Biochemist: The site on this Pseudomonadota transposase combines a strand with backbone groups available for pairing and a greasy patch bordered by charges. How does a small protein cover the grease while satisfying the polar groups around it? Here are the sequences.

Target: MHPGSRVSAVYLCRAPVDFRKQIDGLAALVEQELTMNPFADALYVFVNRQRTKMKILYWHRNGFCLWQKRLEQQRFAWPTADDAATLCLTLQELEWLLEGFDLWANKPHKTLNYQAVS

Starting minibinder, 67 residues: DDDYVYVEIIVVFKLNKKEAKKIKNWEEYFSPEFKYLSRLFQKTSFVLAKKKGKRAKVRVRIIVIAD

Predicted complex (target, then binder):
């Protein structure tokens, strides 16, 4: 099921964020640090340093909505420093991430064992 | 409790007061994004718990800030 016809993108902020930031702080981060439009028809996804909490910020009509999921004894999988500062996900990829699937475990340059160099 | 995976879901809506008062049908206001995300966050919590052979205990809080 799709989130209506209005969501056009899912953007993931790769760098972990200090979650003392709430709605206004995260919107400012999107605008100032990511140089993106926090009012765009998009979901902005963040993680804390421990990767135990994920926040999703989006603009809807006349207000911001912030969703938080906290895992008590688990961590969300997250892209490493080798990935771009902002990643675009499909809605399906977001669903898999929320299920605990590691989207980045099978990247060739990260998961291959180079026993023979060259 | 060892039989459960605990998941907390917090949803915060921040609206200006005048716009909040105009909302007559909250289901129409929140659907479709709210329905999708609500289903997604809850469903994925149960899938995650099942992968660990446990049950999910999900707490949901909805906070509306009108200012």
């Amino acid at each position: 099921m799709h989130p209506g016809s209005r969501v056009s993108a899912v953007y993931l902020c790769r760098a972990p964020v200090d979650f003392r930031k709430q709605i206004d702080g995260l919107a400012a981060l999107v605008e100032q640090e990511l140089t993106m439009n926090p009012f765009a028809d998009a979901l902005y996804v963040f993680v804390n340093r421990q990767r135990t909490k994920m926040k999703i910020l989006y603009w809807h009509r006349n207000g911001f909505c912030l969703w938080q999921k906290r895992l008590e004894q688990q961590r969300f999988a997250w892209p490493t420093a080798d990935d771009a500062a902002t990643l675009c996900l499909t809605l399906q990829e977001l669903e898999w991430l929320l299920e605990g699937f590691d989207l980045w475990a099978n990247k060739p340059h990260k998961t291959l064992n180079y026993q023979a160099v060259s | 409790d060892d039989d459960y995976v605990y998941v907390e879901i917090i949803v915060v809506f921040k609206l200006n007061k005048k716009e909040a008062k105009k909302i007559k049908n909250w289901e129409e206001y929140f659907s479709p994004e709210f329905k999708y995300l609500s289903r997604l966050f809850q469903k994925t919590s149960f899938v995650l718990a099942k992968k660990k052979g446990k049950r999910a205990k999900v707490r949901v809080r909805i906070i509306v800030i009108a200012d």

Structural biologist: The binder's first strand pairs with the target's backbone from Phe64 to Glu72, while its second helix lies across target Trp67, Leu98 and their neighbors. Every structure and outcome here comes from computation, with no affinity ever measured. Each mutant is built on the current lead and compared with it.

Biochemist: Take E33D. Glu33, in the binder's second helix, rests against target Val7 and Tyr58. What does shortening it do?

Structural biologist: The predicted effect is neutral, so the starting design stays. Asp33 keeps the Val7 contact but loses Tyr58, which suggests that reaching the ring matters little here.

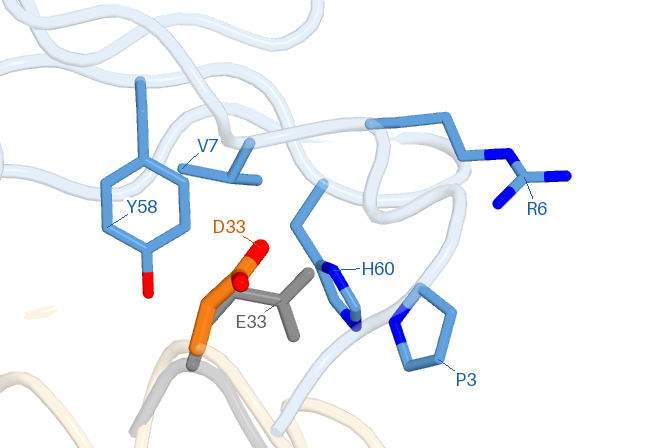
E33D near target Val7, Tyr58 and His60, with the old side chain in gray, the new one in orange and target residues in blue. Throughout, dashed lines are the polar contacts of just the one model drawn; the text follows the consensus of the predictions, so the two can differ.

Biochemist: What about K51R? Lys51, far along the same helix, only grazes target Glu99, Gly100 and Phe101.

Structural biologist: This has a positive predicted effect and becomes the current lead. Arg51 hydrogen-bonds to the backbone of Glu99, probably helped by its longer reach and broad guanidinium group. The gain comes despite binder Leu15 and Tyr29 losing contacts with target Asn62.

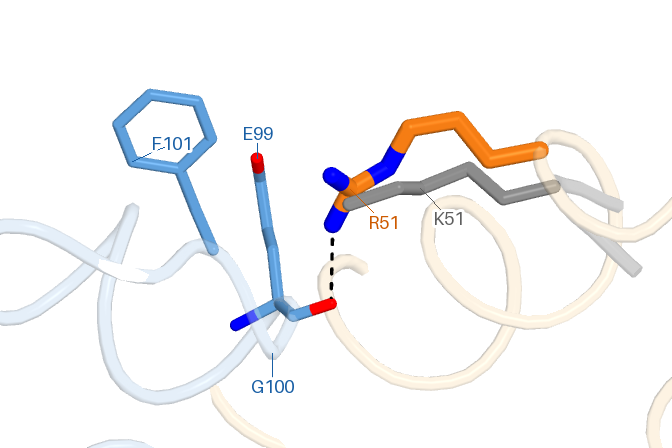
K51R beside target Glu99, Gly100 and Phe101.

Biochemist: And F41Q? Binder Phe41 sits against target Ile56, Trp67, Lys69 and Leu98, and its backbone hydrogen-bonds to Lys69.

Structural biologist: The predicted effect is strongly negative, and no reliable binding arrangement emerges. An amide is probably a poor replacement for a ring among these largely nonpolar surfaces, since burying it costs hydrogen bonds to water.

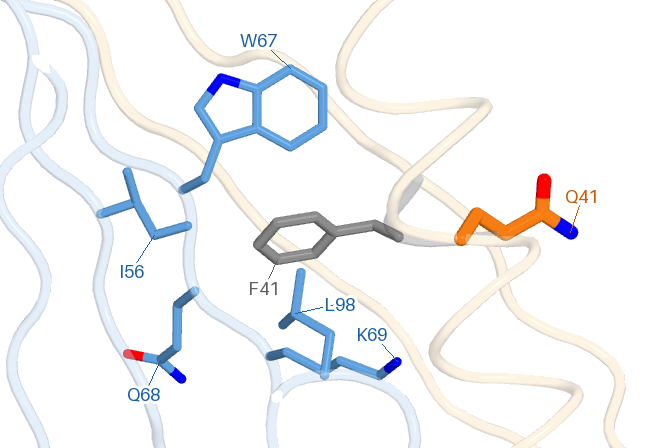
F41Q overlaid on the lead's pose, with target Ile56, Trp67, Lys69 and Leu98.

Biochemist: In the current lead, binder Glu33 touches target Tyr58 and lies near the like charge of target Asp41. How does E33L fare?

Structural biologist: Its predicted effect is sharply negative, leaving the binder's placement uncertain. Since aspartate is tolerated, the position seems to favor an acidic or at least polar group. The lead's contacts don't show why.

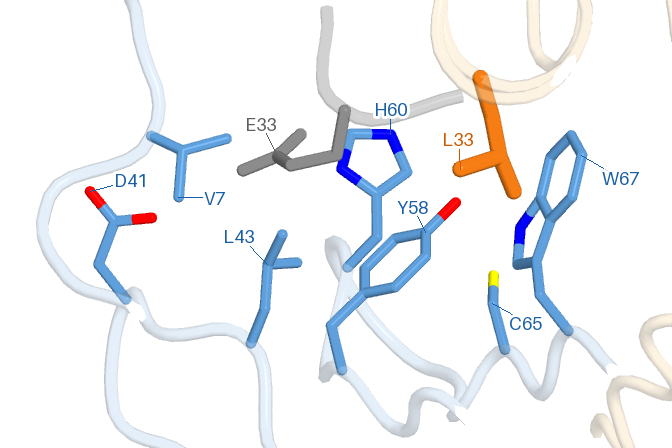
E33L superimposed on the lead's pose, near target Val7, Asp41 and Tyr58.

Biochemist: Consider E8A/E28N/L40K/T44V. Binder Glu8 pairs backbones and forms a salt bridge with target Arg70, while Glu28, in a loop, has no lasting contact. Leu40 meets target Leu94, Glu95 and Leu98. Thr44 hydrogen-bonds to target Lys69 and touches Glu95, Leu98 and Glu99.

Structural biologist: Together they have a large negative predicted effect, with no dependable model of the complex. Removing an acid and a hydroxyl that have partners, and putting a charge against leucines, could each hurt. Their shares can't be separated.

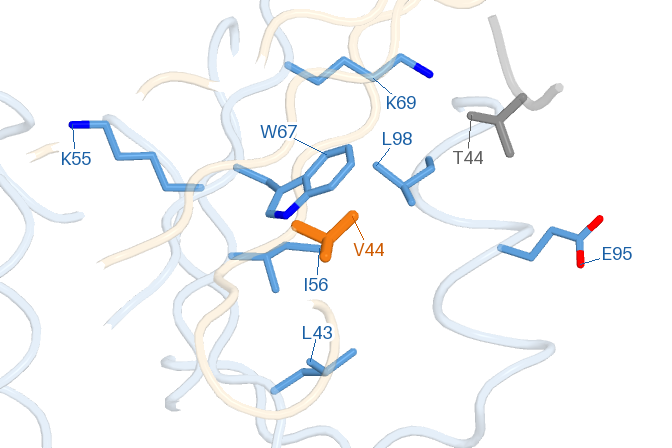
T44V laid onto the lead's pose, with target Lys69, Glu95 and Leu98.

Biochemist: How about K14R/E19Q/F34I/L48H? Binder Lys14 touches target Ile23, forms a salt bridge with Asp24 and pairs backbones with Phe64. Glu19, in the first helix, contacts target Asn62. Phe34 lies on target Trp67, and Leu48 on Glu99.

Structural biologist: The predicted effect is heavily negative, and the new contacts can't be read with confidence. Losing the ring against Trp67 is a plausible cause, but the other substitutions may contribute just as much.

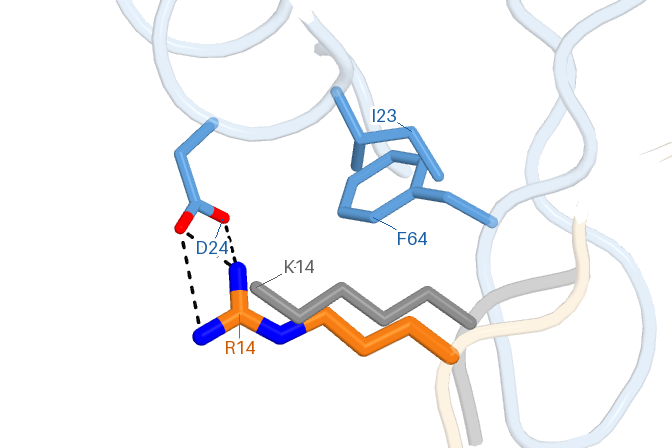
K14R with target Ile23, Asp24 and Phe64.

Biochemist: Then Y6M/V12A/K14Q/E19N. Binder Tyr6 packs and pairs with target Glu72, and Val12 touches target Ile23 while pairing with Leu66. Lys14 has its salt bridge to Asp24, and Glu19 its contact with Asn62.

Structural biologist: Here the predicted effect is negative. The backbone pairing survives, and Met6 still touches Glu72. However, Ala12 no longer reaches Ile23, Gln14 trades the salt bridge for a hydrogen bond, and Asn19 only brushes Asn62. Pairing alone seems unable to make up for thinner side-chain contacts.

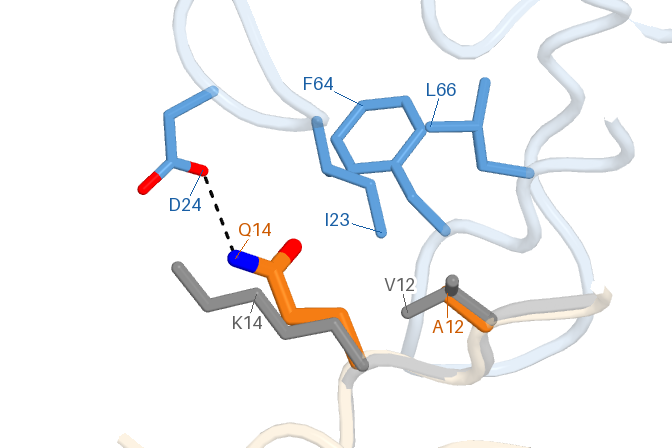
K14Q and V12A beside target Ile23, Asp24, Phe64 and Leu66.

Biochemist: What happens with E8N/I9V/E33L/L37F? Binder Glu8 engages target Arg70, Ile9 lies on Trp67, and Glu33 on Tyr58. Leu37 nestles among target Leu43, Tyr58 and Trp67.

Structural biologist: A strongly negative effect is predicted, with no convincing placement of the binder. E33L does that by itself, so this mutant says little about the other substitutions.

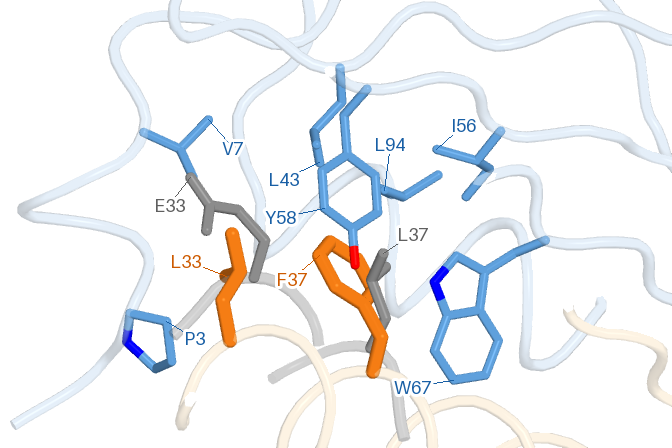
E33L and L37F near target Val7, Leu43, Tyr58 and Trp67.

Biochemist: And F41N, replacing the binder ring that contacts target Ile56, Trp67, Lys69 and Leu98?

Structural biologist: The predicted effect is severely negative, again without a trustworthy pose. Asparagine is polar like glutamine and shorter still, so it presumably leaves this hydrophobic patch poorly covered.

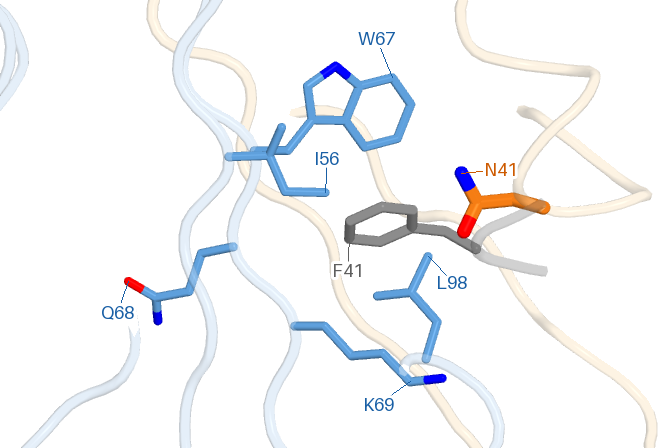
F41N overlaid on the lead's pose, with target Ile56, Trp67, Lys69 and Leu98.

Biochemist: Take Y6E/I10T/V12I/V60T. Binder Tyr6, Ile10 and Val12 pair with target Glu72, Gln68 and Leu66, respectively. Tyr6 also packs against Glu72, and Val12 against Ile23. Val60, on the binder's second strand, has no persistent target contact.

Structural biologist: The combination's predicted effect is positive, making it the current lead. The pairing holds, and Ile12 now packs against Leu66 as well as Ile23. Glu6 adds a backbone hydrogen bond to target Gln73, though it sits near the like charge of Glu72. Thr60 stays away from the target. Fuller packing and the added bond may help, but this mutant can't assign the credit.

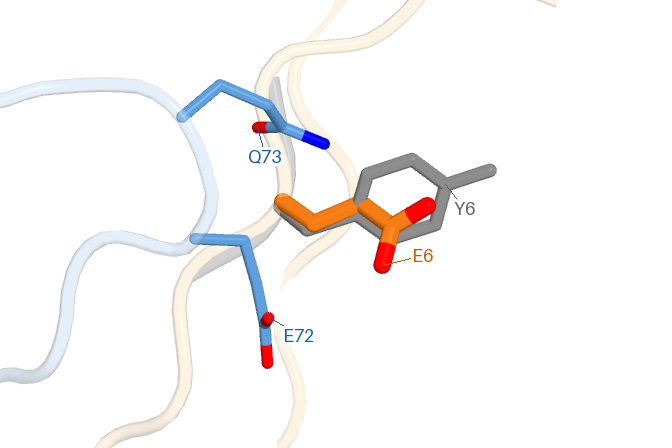
Y6E next to target Glu72 and Gln73.

Biochemist: Binder Ser38, in the second helix, touches target Trp67. What does S38H do?

Structural biologist: It has a large negative predicted effect. His38 still contacts Trp67, so the contacts offer no clear explanation. Perhaps an imidazole is too bulky for the space between the helix and the indole.

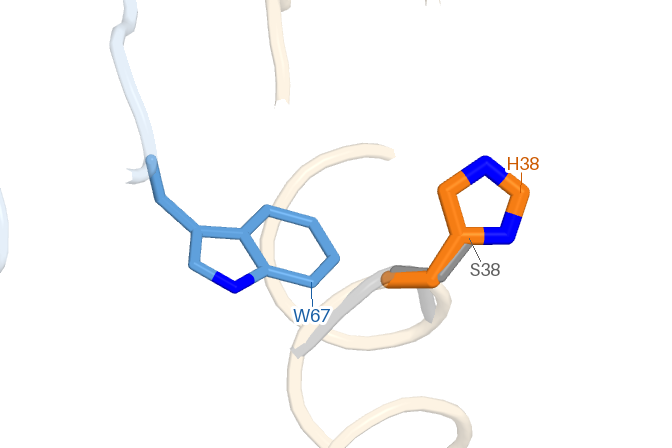
S38H against target Trp67.

Biochemist: What about V7E/L15S/Y29T/P32V? Binder Val7 lies on target Lys69 and Leu71, while Leu15 and Pro32 just brush target Asn62 and Arg6, respectively. Tyr29, in a loop, packs against target His60 and Arg61 and hydrogen-bonds to His60 and Asn62.

Structural biologist: The predicted effect is strongly negative. Glu7 gains a salt bridge to Lys69, Ser15 bonds to the Asn62 backbone, and Val32 touches target Gly4. But Thr29 scarcely reaches His60 and Arg61, and binder Glu6 loses its pairing with Glu72. The new contacts apparently don't compensate for the lost packing and the loosened strand end.

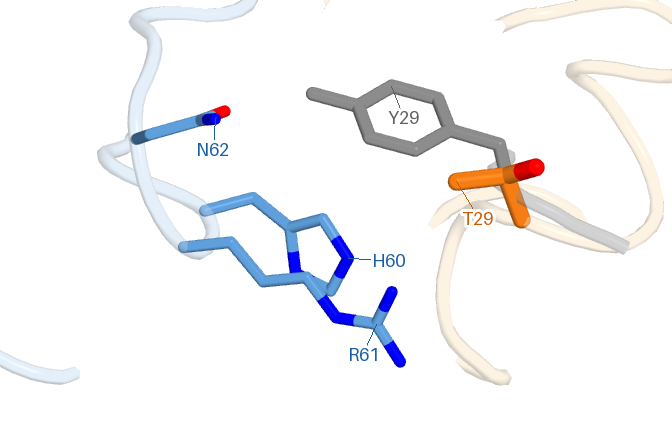
Y29T with target His60, Arg61 and Asn62.

Biochemist: Binder Val47, in the second helix, rests on target Glu99. How does V47F fare?

Structural biologist: The predicted effect is negative. Phe47 touches the same glutamate and finds no new partner. A large nonpolar ring probably has little to offer a carboxylate.

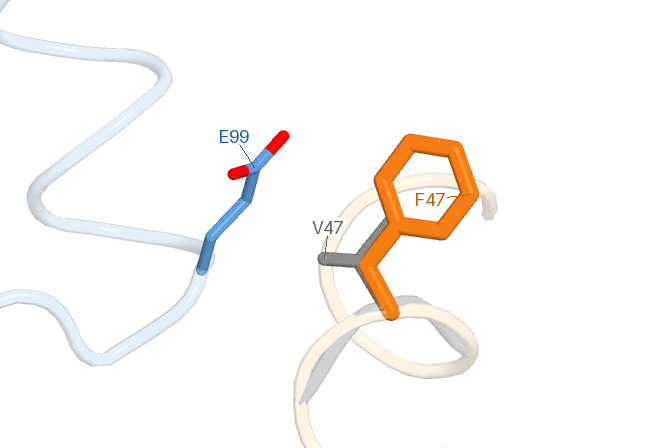
V47F beside target Glu99.

Biochemist: T10I restores the original residue where binder Thr10 pairs backbones with target Gln68. Does that matter?

Structural biologist: It does, with a negative predicted effect. Ile10 keeps the pairing, while elsewhere binder Val7 loses target Leu71 and the Phe41 backbone loses its bond to Lys69. Threonine is therefore favored in this background, although its own contacts don't reveal why.

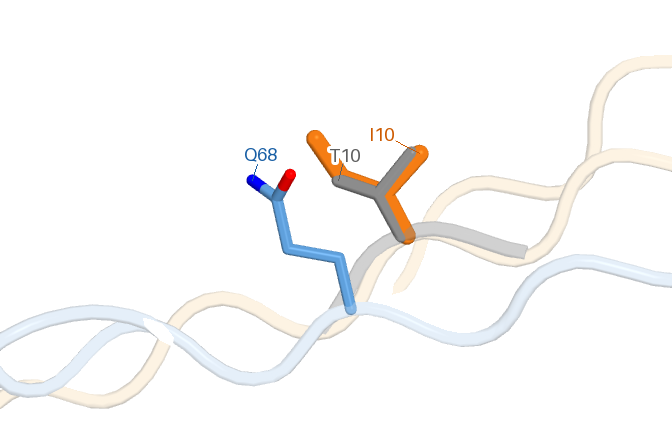
T10I opposite target Gln68.

Biochemist: Consider V7Y/E8Q/T10D/L40Y. Binder Val7 touches target Lys69 and Leu71, Glu8 has its Arg70 salt bridge, Thr10 pairs with Gln68, and Leu40 lies on Glu95 and Leu98.

Structural biologist: Their joint predicted effect is sharply negative, and the complex can't be modelled reliably. The tyrosines may crowd the interface, glutamine lacks the charge for a salt bridge, and aspartate generally suits strands poorly. None of these causes is isolated.

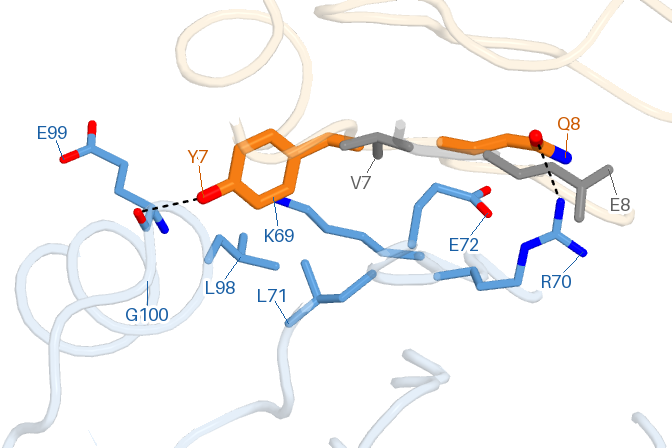
V7Y and E8Q near target Lys69, Arg70, Leu71 and Glu72.

Biochemist: And V47N, where the binder's valine meets target Glu99?

Structural biologist: The predicted effect is positive, and this mutant takes over as the current lead. Asn47 keeps the packing and adds a hydrogen bond to Glu99. A polar donor seems to suit this acidic neighbor better than valine or phenylalanine does. Farther away, binder Glu28 gains a salt bridge to target Arg61 as Tyr29 loses contacts, so the effect may not be purely local.

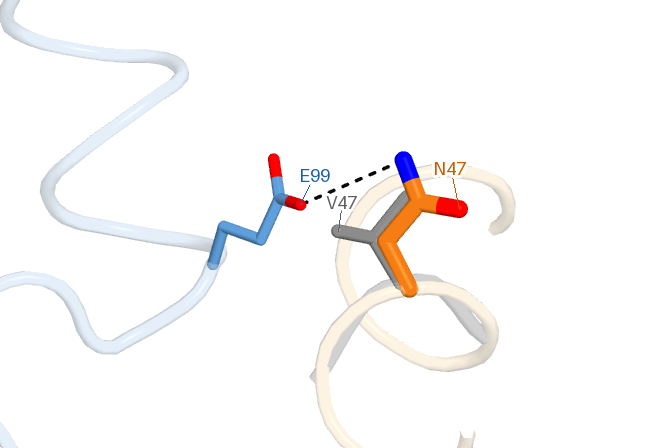
V47N alongside target Glu99.

Biochemist: What about F41L, at the binder position that touches target Ile56, Trp67, Lys69 and Leu98?

Structural biologist: Its predicted effect is negative, though milder than that of either amide. Leu41 keeps Trp67, Lys69 and Leu98 but falls short of Ile56. Nonpolar character appears to preserve the arrangement, while the larger ring fills the site better.

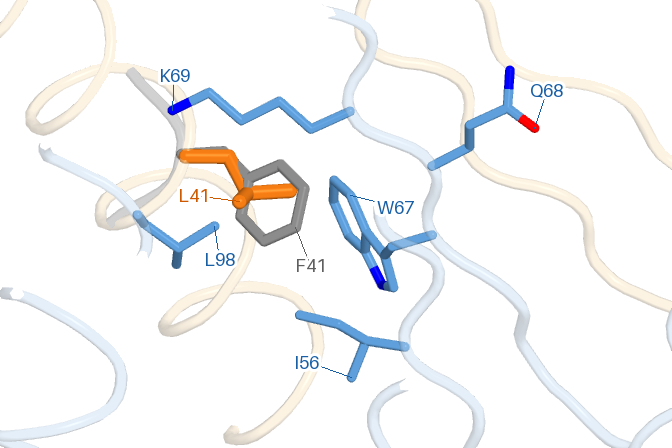
F41L among target Ile56, Trp67, Lys69 and Leu98.

Biochemist: Binder Val11, on the first strand, also lies against target Trp67. What does V11G do?

Structural biologist: A negative effect is predicted. Gly11 makes only glancing contact with Leu66 and Trp67. Binder Ile62 now touches Trp67, evidently without making up the loss. Glycine probably both reduces packing and makes the strand more flexible.

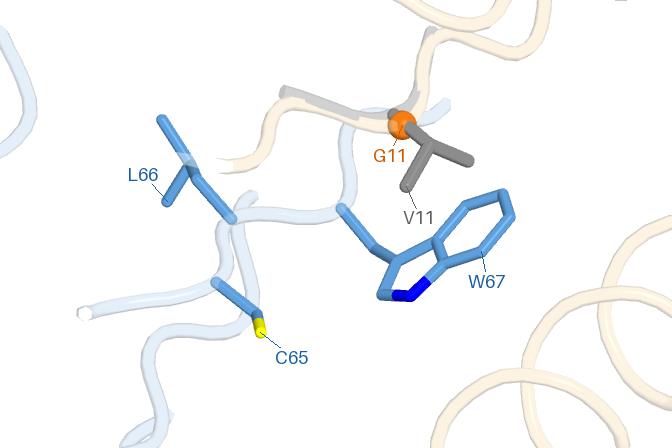
V11G near target Cys65, Leu66 and Trp67.

Biochemist: Which design comes out best overall?

Structural biologist: The one carrying Y6E/I10T/V12I/V47N/K51R/V60T. Relative to the start, the predicted effect is strongly positive, and its interface is modelled with confidence.

Final sequence: DDDYVEVEITVIFKLNKKEAKKIKNWEEYFSPEFKYLSRLFQKTSFNLAKRKGKRAKVRTRIIVIAD

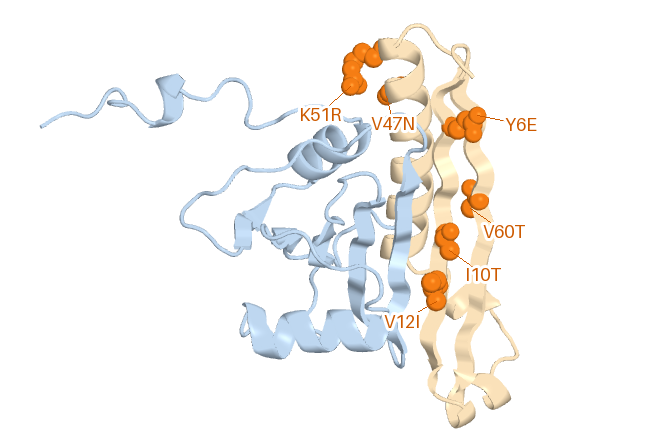
The final complex, with the target in pale blue, the binder in pale orange and side chains that differ from the start as orange spheres.

Biochemist: So what does this target want from a binder?

Structural biologist: The predictions favor a strand paired along target Phe64 to Glu72, with a hydrophobic cluster around target Trp67. On the binder, that means phenylalanine at 41, valine rather than glycine at 11, and a small residue such as serine at 38. The best design also keeps Ile9, Phe34, Leu37 and Leu40 in this cluster and sets Ile12 against target Ile23 and Leu66, though none is tested alone.

Around the cluster, the predictions favor polar groups: threonine at 10, an acid at 33, and hydrogen-bond donors at 47 and 51 facing target Glu99. The salt bridges from binder Glu8 to target Arg70 and from Lys14 to Asp24 look worth keeping, on less direct evidence. The choices to avoid are polar or smaller side chains at 41, histidine at 38, leucine at 33 and a greasy ring at 47.